User: What chemical problem does this site on a thioredoxin-dependent peroxiredoxin pose for a nanobody?

Target: MLNQPVPDFELPSTRNKTFRLSDTSGKNLVIYFYPKDDTPGCTTEGQDFRDAYKEFTQFDSEIVGISRDSVKSHEKFKMKMDFPFELLSDGDESICELFGVMKMKNMYGKQVRGIERSTFVVDSRGILRREWRGVKIPGHVQEVLEYVKTLPREKHGI

Starting nanobody: QVQLVEYGGGSVQAGGYLRLSCVASGSDFRFYIMGWYRQAPGKERELVASIYSKGGAKYADSVKGRFTISRDNAKNTVYLQMNSLKPEDTAVYYCAARSYVPSKPDYWGQGTQVTVSS

The two are predicted to dock like this:
Amino acid sequence: MLNQPVPDFELPSTRNKTFRLSDTSGKNLVIYFYPKDDTPGCTTEGQDFRDAYKEFTQFDSEIVGISRDSVKSHEKFKMKMDFPFELLSDGDESICELFGVMKMKNMYGKQVRGIERSTFVVDSRGILRREWRGVKIPGHVQEVLEYVKTLPREKHGI
Amino acid sequence: QVQLVEYGGGSVQAGGYLRLSCVASGSDFRFYIMGWYRQAPGKERELVASIYSKGGAKYADSVKGRFTISRDNAKNTVYLQMNSLKPEDTAVYYCAARSYVPSKPDYWGQGTQVTVSS
């Protein structure tokens, strides 16, 4: 799917909304997949995106986070952490499968199916331009921001 | 518009096997989550198996370990291998396509009868 159009999709969103990919036309979209609300790694990653959010918006870029948690869980997590962006609920894993982020993990001697922490950048025309899989959190959000700064702007004459 | 045509239904004795296929035409097959549903007389249509464009599969508990869903995107075809068939598997089997936008199937096949005799 890299350098190809992403199929349009919708998911339930925080603020009691429905997110639809085609509604982000004209902006870049940063999509980050994370395993579970209100866990240390997912909290740190969300905080890093939150702290950089103003810079993302200055580069015509929106951010959404996706996990399999319910919208109700997402609302609590968003409020607790004061996230300025929306969280999307992929309870049936259809969007996780679209992006290929489901992996088998060994947890306490058991094989568990879960989200591999991943980040994707969809440009203003809906094309998948960059992906990071198996994300290590330190420095990651800054790397995404630096990549987004390289994308064409929605300004005339560039 | 997507058209779906099922093949491979029929009658078989308990413990036997059948392989269903569903050929899609009219749109890009990669756009869809493909599924097999079944409806026994007097019952609601139920999901049997589904498969995402990248090959992830899900199964109803009643068929896990016996049925296998697969897809060939180049041929616009989805398959259901049904092993160790039981009389309880008797139903009309429907192929279905669901886009990533709505939550229920957009398109249905006409159905194919599977009858498993004891």

Model: It mixes grease with charge. The target's Pro5, Pro7, Phe9, Ile95 and Leu98 offer nonpolar surface, but they come with acidic Asp8, Glu10, Asp92, Glu93 and Glu97 and basic Arg20 and Arg113. A binder has to cover the former without stripping water from charges it cannot pair.

All structures and binding effects here are computed, and none has been checked by experiment. Residues are numbered sequentially along each chain, without antibody numbering conventions. The starting nanobody, our first baseline, has no reliably modelled binding position.

User: What does A57T, in CDR2, do?

Model: With no dependable pose, Ala57 has no assignable contacts. The variant underperforms in silico and is dropped. Its placement is just as uncertain, so there is no structural explanation to offer.

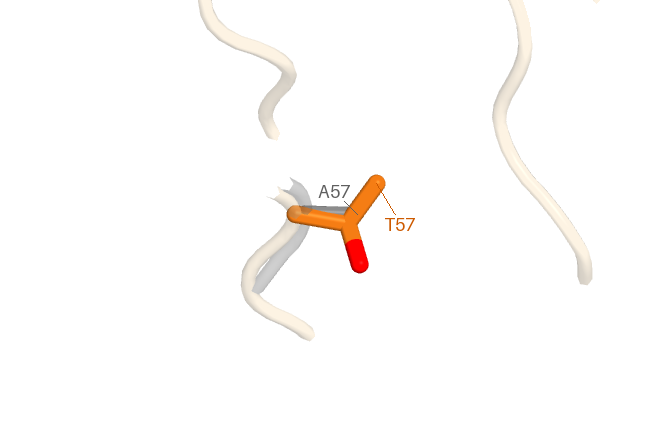
A57T with the old binder laid onto the new pose, old side chain gray and new orange; target residues would be blue, but none is near enough to draw. Only one of the repeated predictions is pictured each time, with dashes for its possible hydrogen bonds; the text follows the consensus of the predictions, so the two can differ.

User: And G56L, next door?

Model: Gly56 likewise has no known partners. Predicted affinity falls, and the starting sequence remains the baseline. Leucine adds bulk and restricts the backbone, but this variant also lacks a trustworthy pose, leaving the cause open.

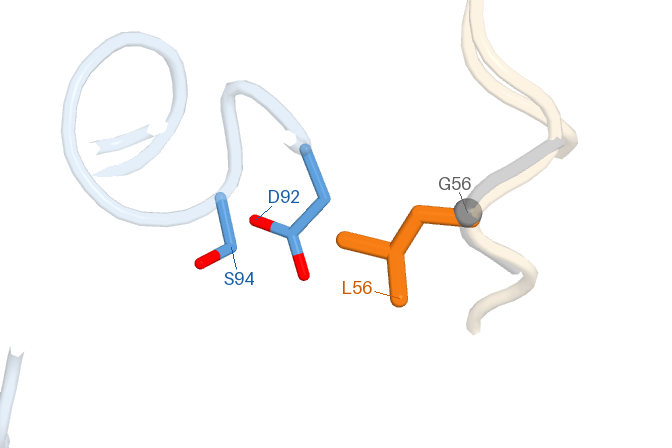
G56L with the old binder laid onto the new pose, shown with target Asp92 and Ser94.

User: How about K54A, in the same loop?

Model: Lys54 cannot be placed against the target with any certainty. With alanine, the modelled interaction gets much stronger, and K54A becomes the baseline. A defined pose emerges, with Ala54 grazing the target's Glu97, Leu98, Phe99 and Gly100. Such light contact suggests that the gain comes from removing a long, charged side chain that kept the loop from settling.

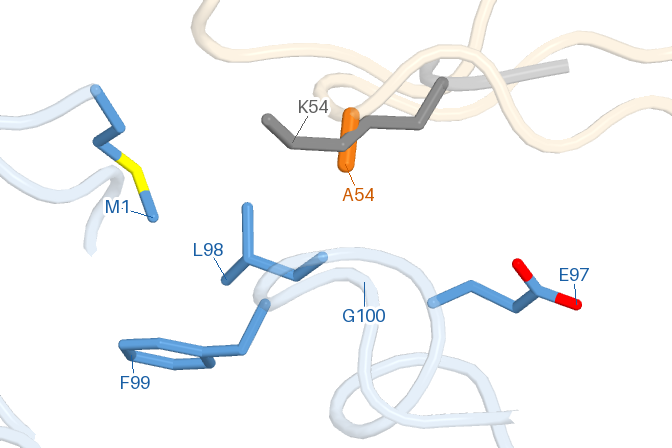
K54A with target Met1, Glu97, Leu98, Phe99 and Gly100.

User: What happens with Y100F, in CDR3?

Model: The binder's Tyr100 rests against target Phe9, Ser94, Ile95 and Leu98, and its backbone hydrogen-bonds to that of Glu10. The swap is strongly disfavored by the calculation, so tyrosine stays. Phenylalanine keeps all those contacts, and the binder's Pro102 even gains packing on Glu10. The missing hydroxyl seems to matter, but the contacts do not show why.

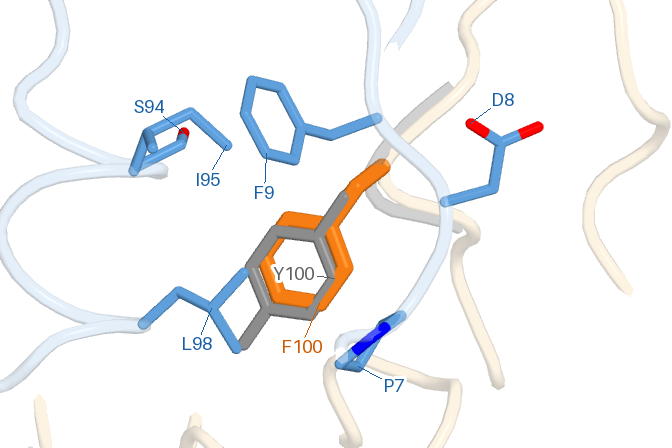
Y100F with target Pro7, Asp8, Phe9, Ser94, Ile95 and Leu98.

User: What about R30L, in CDR1?

Model: Arg30 lies against the target's Gln4 and hydrogen-bonds to it. Predicted affinity rises with the swap, making R30L/K54A the baseline. Leu30 only brushes target Pro7, and the binder's Tyr100 loses its packing on Ser94, so added contact is not the explanation. Perhaps an exposed hydrogen bond did little to repay the cost of immobilizing a flexible arginine.

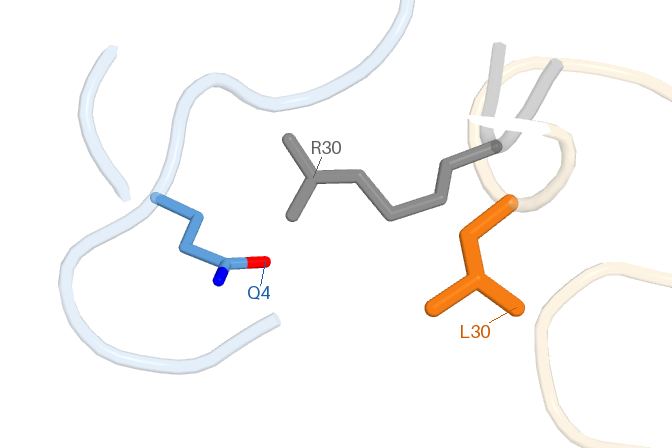
R30L with target Gln4.

User: How does A54T fare?

Model: Ala54 sits lightly against the target stretch from Glu97 to Gly100. The modelled interaction gets much weaker, and alanine is kept. Thr54 hydrogen-bonds to the backbone of Glu97, while the binder's Tyr100 regains Ser94. Taken with the lysine result, this suggests a tight spot where a branched side chain costs more than its hydrogen bond returns.

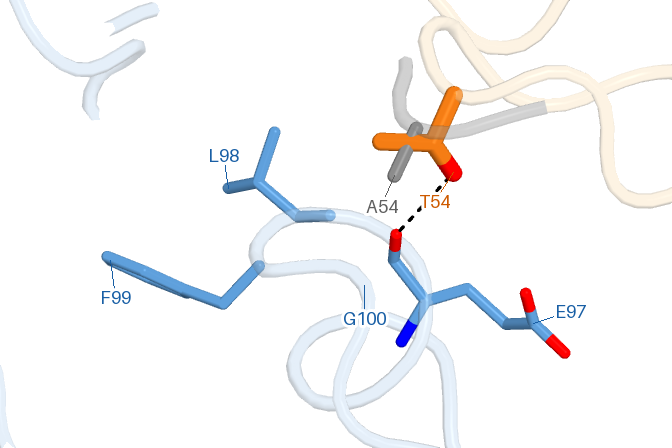
A54T with target Glu97, Leu98, Phe99 and Gly100.

User: And Y100R?

Model: In this baseline, the binder's Tyr100 covers target Phe9, Ile95 and Leu98. The variant underperforms by a wide margin in silico and is discarded. It no longer has a reliable pose. A flexible, charged chain is probably a poor substitute for a ring on this nonpolar patch, although phenylalanine shows that a ring alone is not enough.

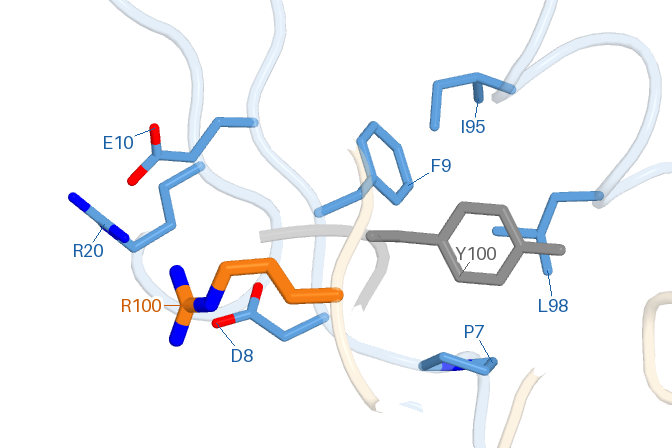
Y100R with target Pro7, Asp8, Phe9, Glu10, Arg20, Ile95 and Leu98.

User: What does Y52M do in CDR2?

Model: Tyr52 leans on Ser94 and Glu97 in the target's helix. Predicted affinity falls steeply, so the baseline holds. With methionine, the binder's placement becomes uncertain. A broad, rigid ring with a polar tip may suit this polar helix face better than a thin, flexible chain.

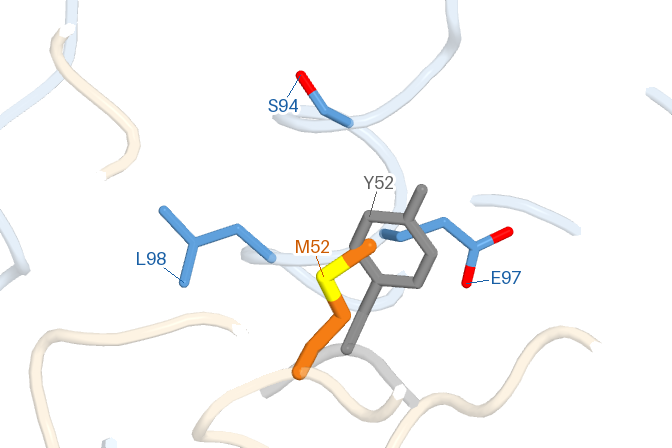
Y52M with target Ser94, Glu97 and Leu98.

User: What about its neighbor, with S53W?

Model: Ser53 only skims the target's Leu98. The calculation disfavors the swap, and serine stays. Trp53 packs against target Met1 and Leu98 and hydrogen-bonds to the Leu98 backbone. The binder's Phe31 also picks up Met1 and Gln4, and its Tyr100 picks up Pro7. These additions do not explain the loss, though fitting in the large ring may strain the loop.

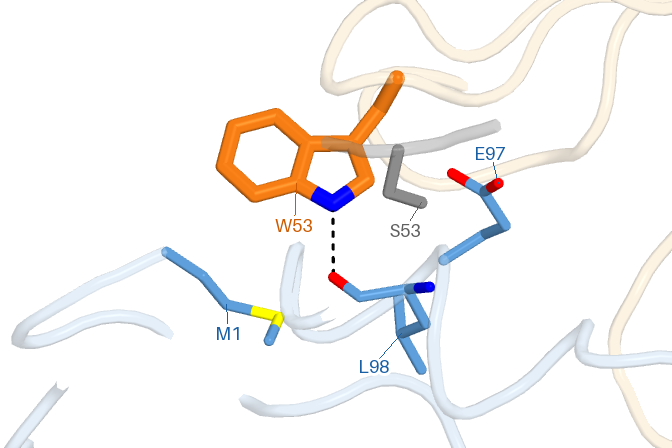
S53W with target Met1, Glu97 and Leu98.

User: How does F31Y, in CDR1, compare?

Model: Phe31 lies across the target's Pro5 and Pro7. The modelled interaction gets weaker, so the swap is not kept. Tyr31 holds on to Pro7 but loses Pro5. Proline rings pair well with aromatic faces, and the added hydroxyl may shift the ring off one of them.

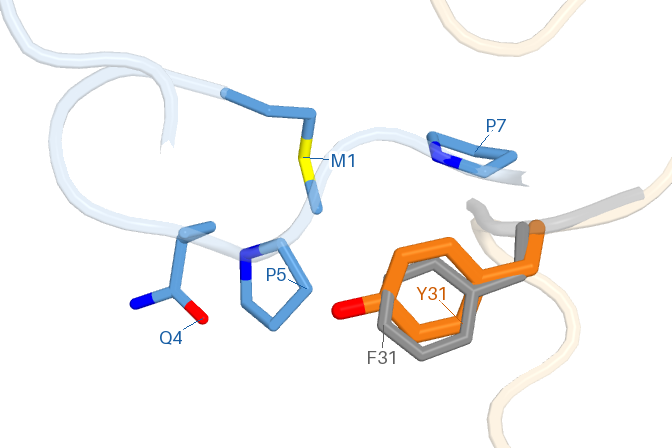
F31Y with target Met1, Gln4, Pro5 and Pro7.

User: What does A57T do on the R30L/K54A baseline?

Model: Ala57 makes no persistent contact with the target. Here the variant outperforms in silico, and R30L/K54A/A57T becomes the baseline. Thr57 has no lasting target contact either, so any effect is presumably indirect, perhaps through the shape of CDR2. The same swap lost ground in the starting sequence, so its value seems to depend on the rest of the binder.

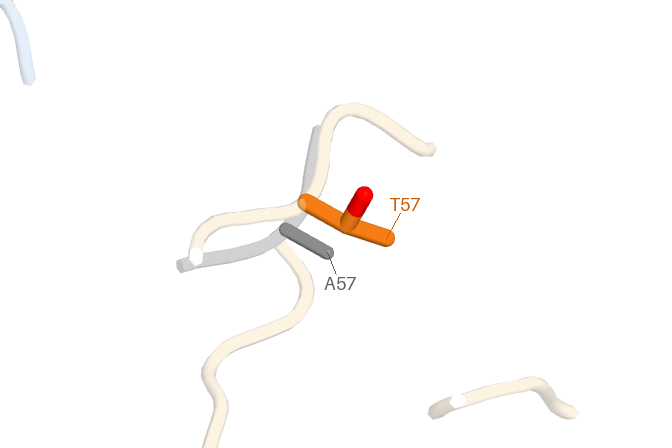
A57T, with no target residue near enough to draw.

User: And K58A, also in CDR2?

Model: Lys58 forms a salt bridge with target Glu93 and a hydrogen bond to the backbone of Asp92, while sitting near the like-charged Arg113. Predicted affinity falls, and lysine is retained. Ala58 keeps no regular contact with the target. The lost attractions apparently outweigh any relief from repulsion by Arg113.

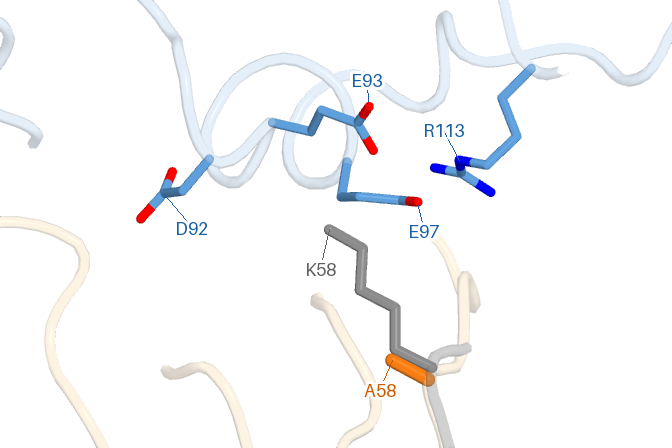
K58A with target Asp92, Glu93, Glu97 and Arg113.

User: How does G56L behave on this baseline?

Model: Gly56 now just reaches the target's Glu97. The swap is heavily disfavored by the calculation and is dropped. The variant has no dependable pose. Leucine may crowd the helix, or the loop may need backbone angles that glycine adopts most easily; either would fit its earlier setback too.

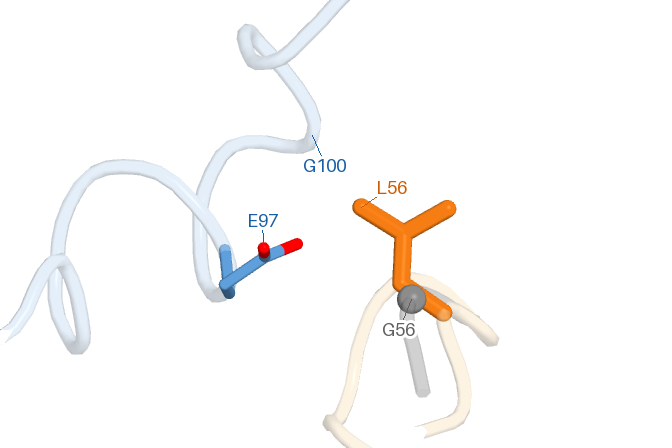
G56L with target Glu97 and Gly100.

User: What about Y52V?

Model: Tyr52 still packs against target Ser94 and Glu97. With valine, the modelled interaction gets far weaker, so tyrosine remains. Val52 keeps only Glu97. The binder's Lys58 loses its salt bridge to Glu93 and moves away from Arg113, while its Tyr100 gains Pro7. Together with the methionine result, this suggests that the ring helps seat CDR2 on the helix.

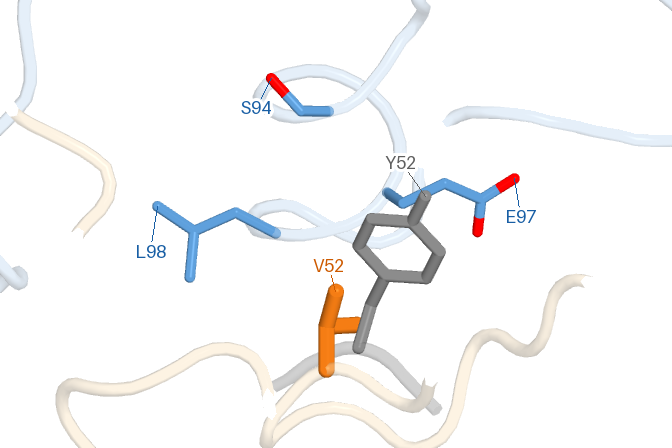
Y52V with target Ser94, Glu97 and Leu98.

User: What happens with R98L, in CDR3?

Model: The binder's Arg98 has no consistent partner on the target. Predicted affinity falls sharply, and the baseline is unchanged. The variant cannot be placed with confidence. Direct contacts do not account for this; arginine may support the shape of CDR3 or complement the site's acidic character from a distance.

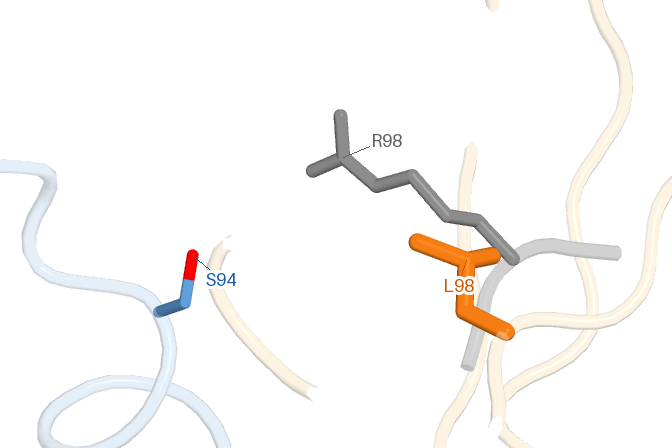
R98L with target Ser94.

User: And G56N?

Model: Gly56 has only its faint contact with target Glu97. The variant underperforms in silico, so glycine stays. Asn56 packs on Glu97 and hydrogen-bonds to both its side chain and its backbone. The binder's Lys58 gains packing and a salt bridge there but loses its bond to the Asp92 backbone, and Tyr100 gains target Pro7. As with leucine, adding a side chain may disturb the loop's fit, here despite new polar bonds.

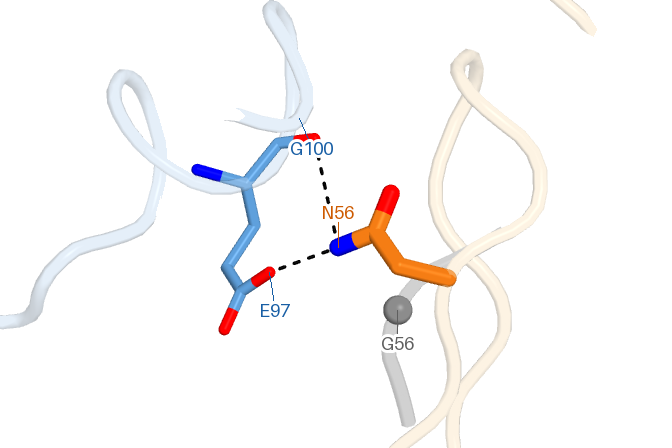
G56N with target Glu97 and Gly100.

User: Which design comes out best overall?

Model: R30L/K54A/A57T does. Its predicted affinity is far above that of the start, and its interface is modelled with confidence.

Final nanobody: QVQLVEYGGGSVQAGGYLRLSCVASGSDFLFYIMGWYRQAPGKERELVASIYSAGGTKYADSVKGRFTISRDNAKNTVYLQMNSLKPEDTAVYYCAARSYVPSKPDYWGQGTQVTVSS

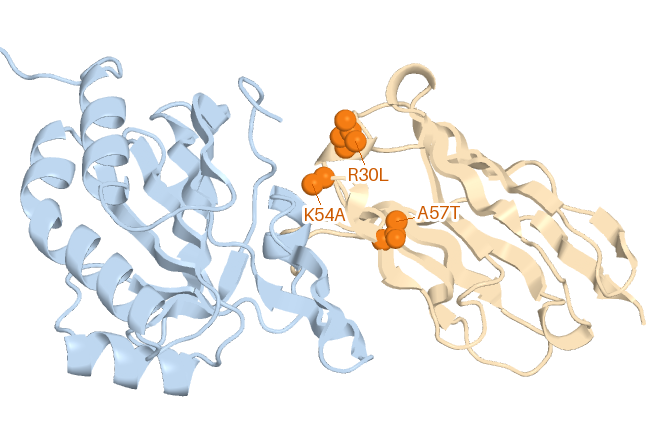
The whole final complex, with the target pale blue, the binder pale orange and the side chains that differ from the start as orange spheres.

User: So what does this target want from a binder?

Model: The predictions favor aromatic side chains at the binder's main packing positions. Tyr100 covers target Phe9, Ser94, Ile95 and Leu98 and pairs its backbone with Glu10. Tyr52 rests on Ser94 and Glu97, and Phe31 spans Pro5 and Pro7. The exact ring matters, with tyrosine preferred at 100 and phenylalanine at 31. Binder Lys58 supplies a positive charge for target Glu93 and a hydrogen bond to the Asp92 backbone.

The binder's Val101 also packs on target Asp8, Phe9, Glu10 and Arg20, its Pro102 packs on Glu10, and its Lys104 sits near the like-charged Arg20. No variant tests these positions.

Elsewhere in the binder, the calculations favor small residues where CDR2 approaches the helix: Ser53, Ala54 and Gly56. They also prefer Leu30, Arg98 and, in this background, Thr57, though these make little or no direct contact. They argue against replacing the aromatic rings, removing the charge at 58 or 98, and enlarging the small CDR2 residues, even when that adds hydrogen bonds.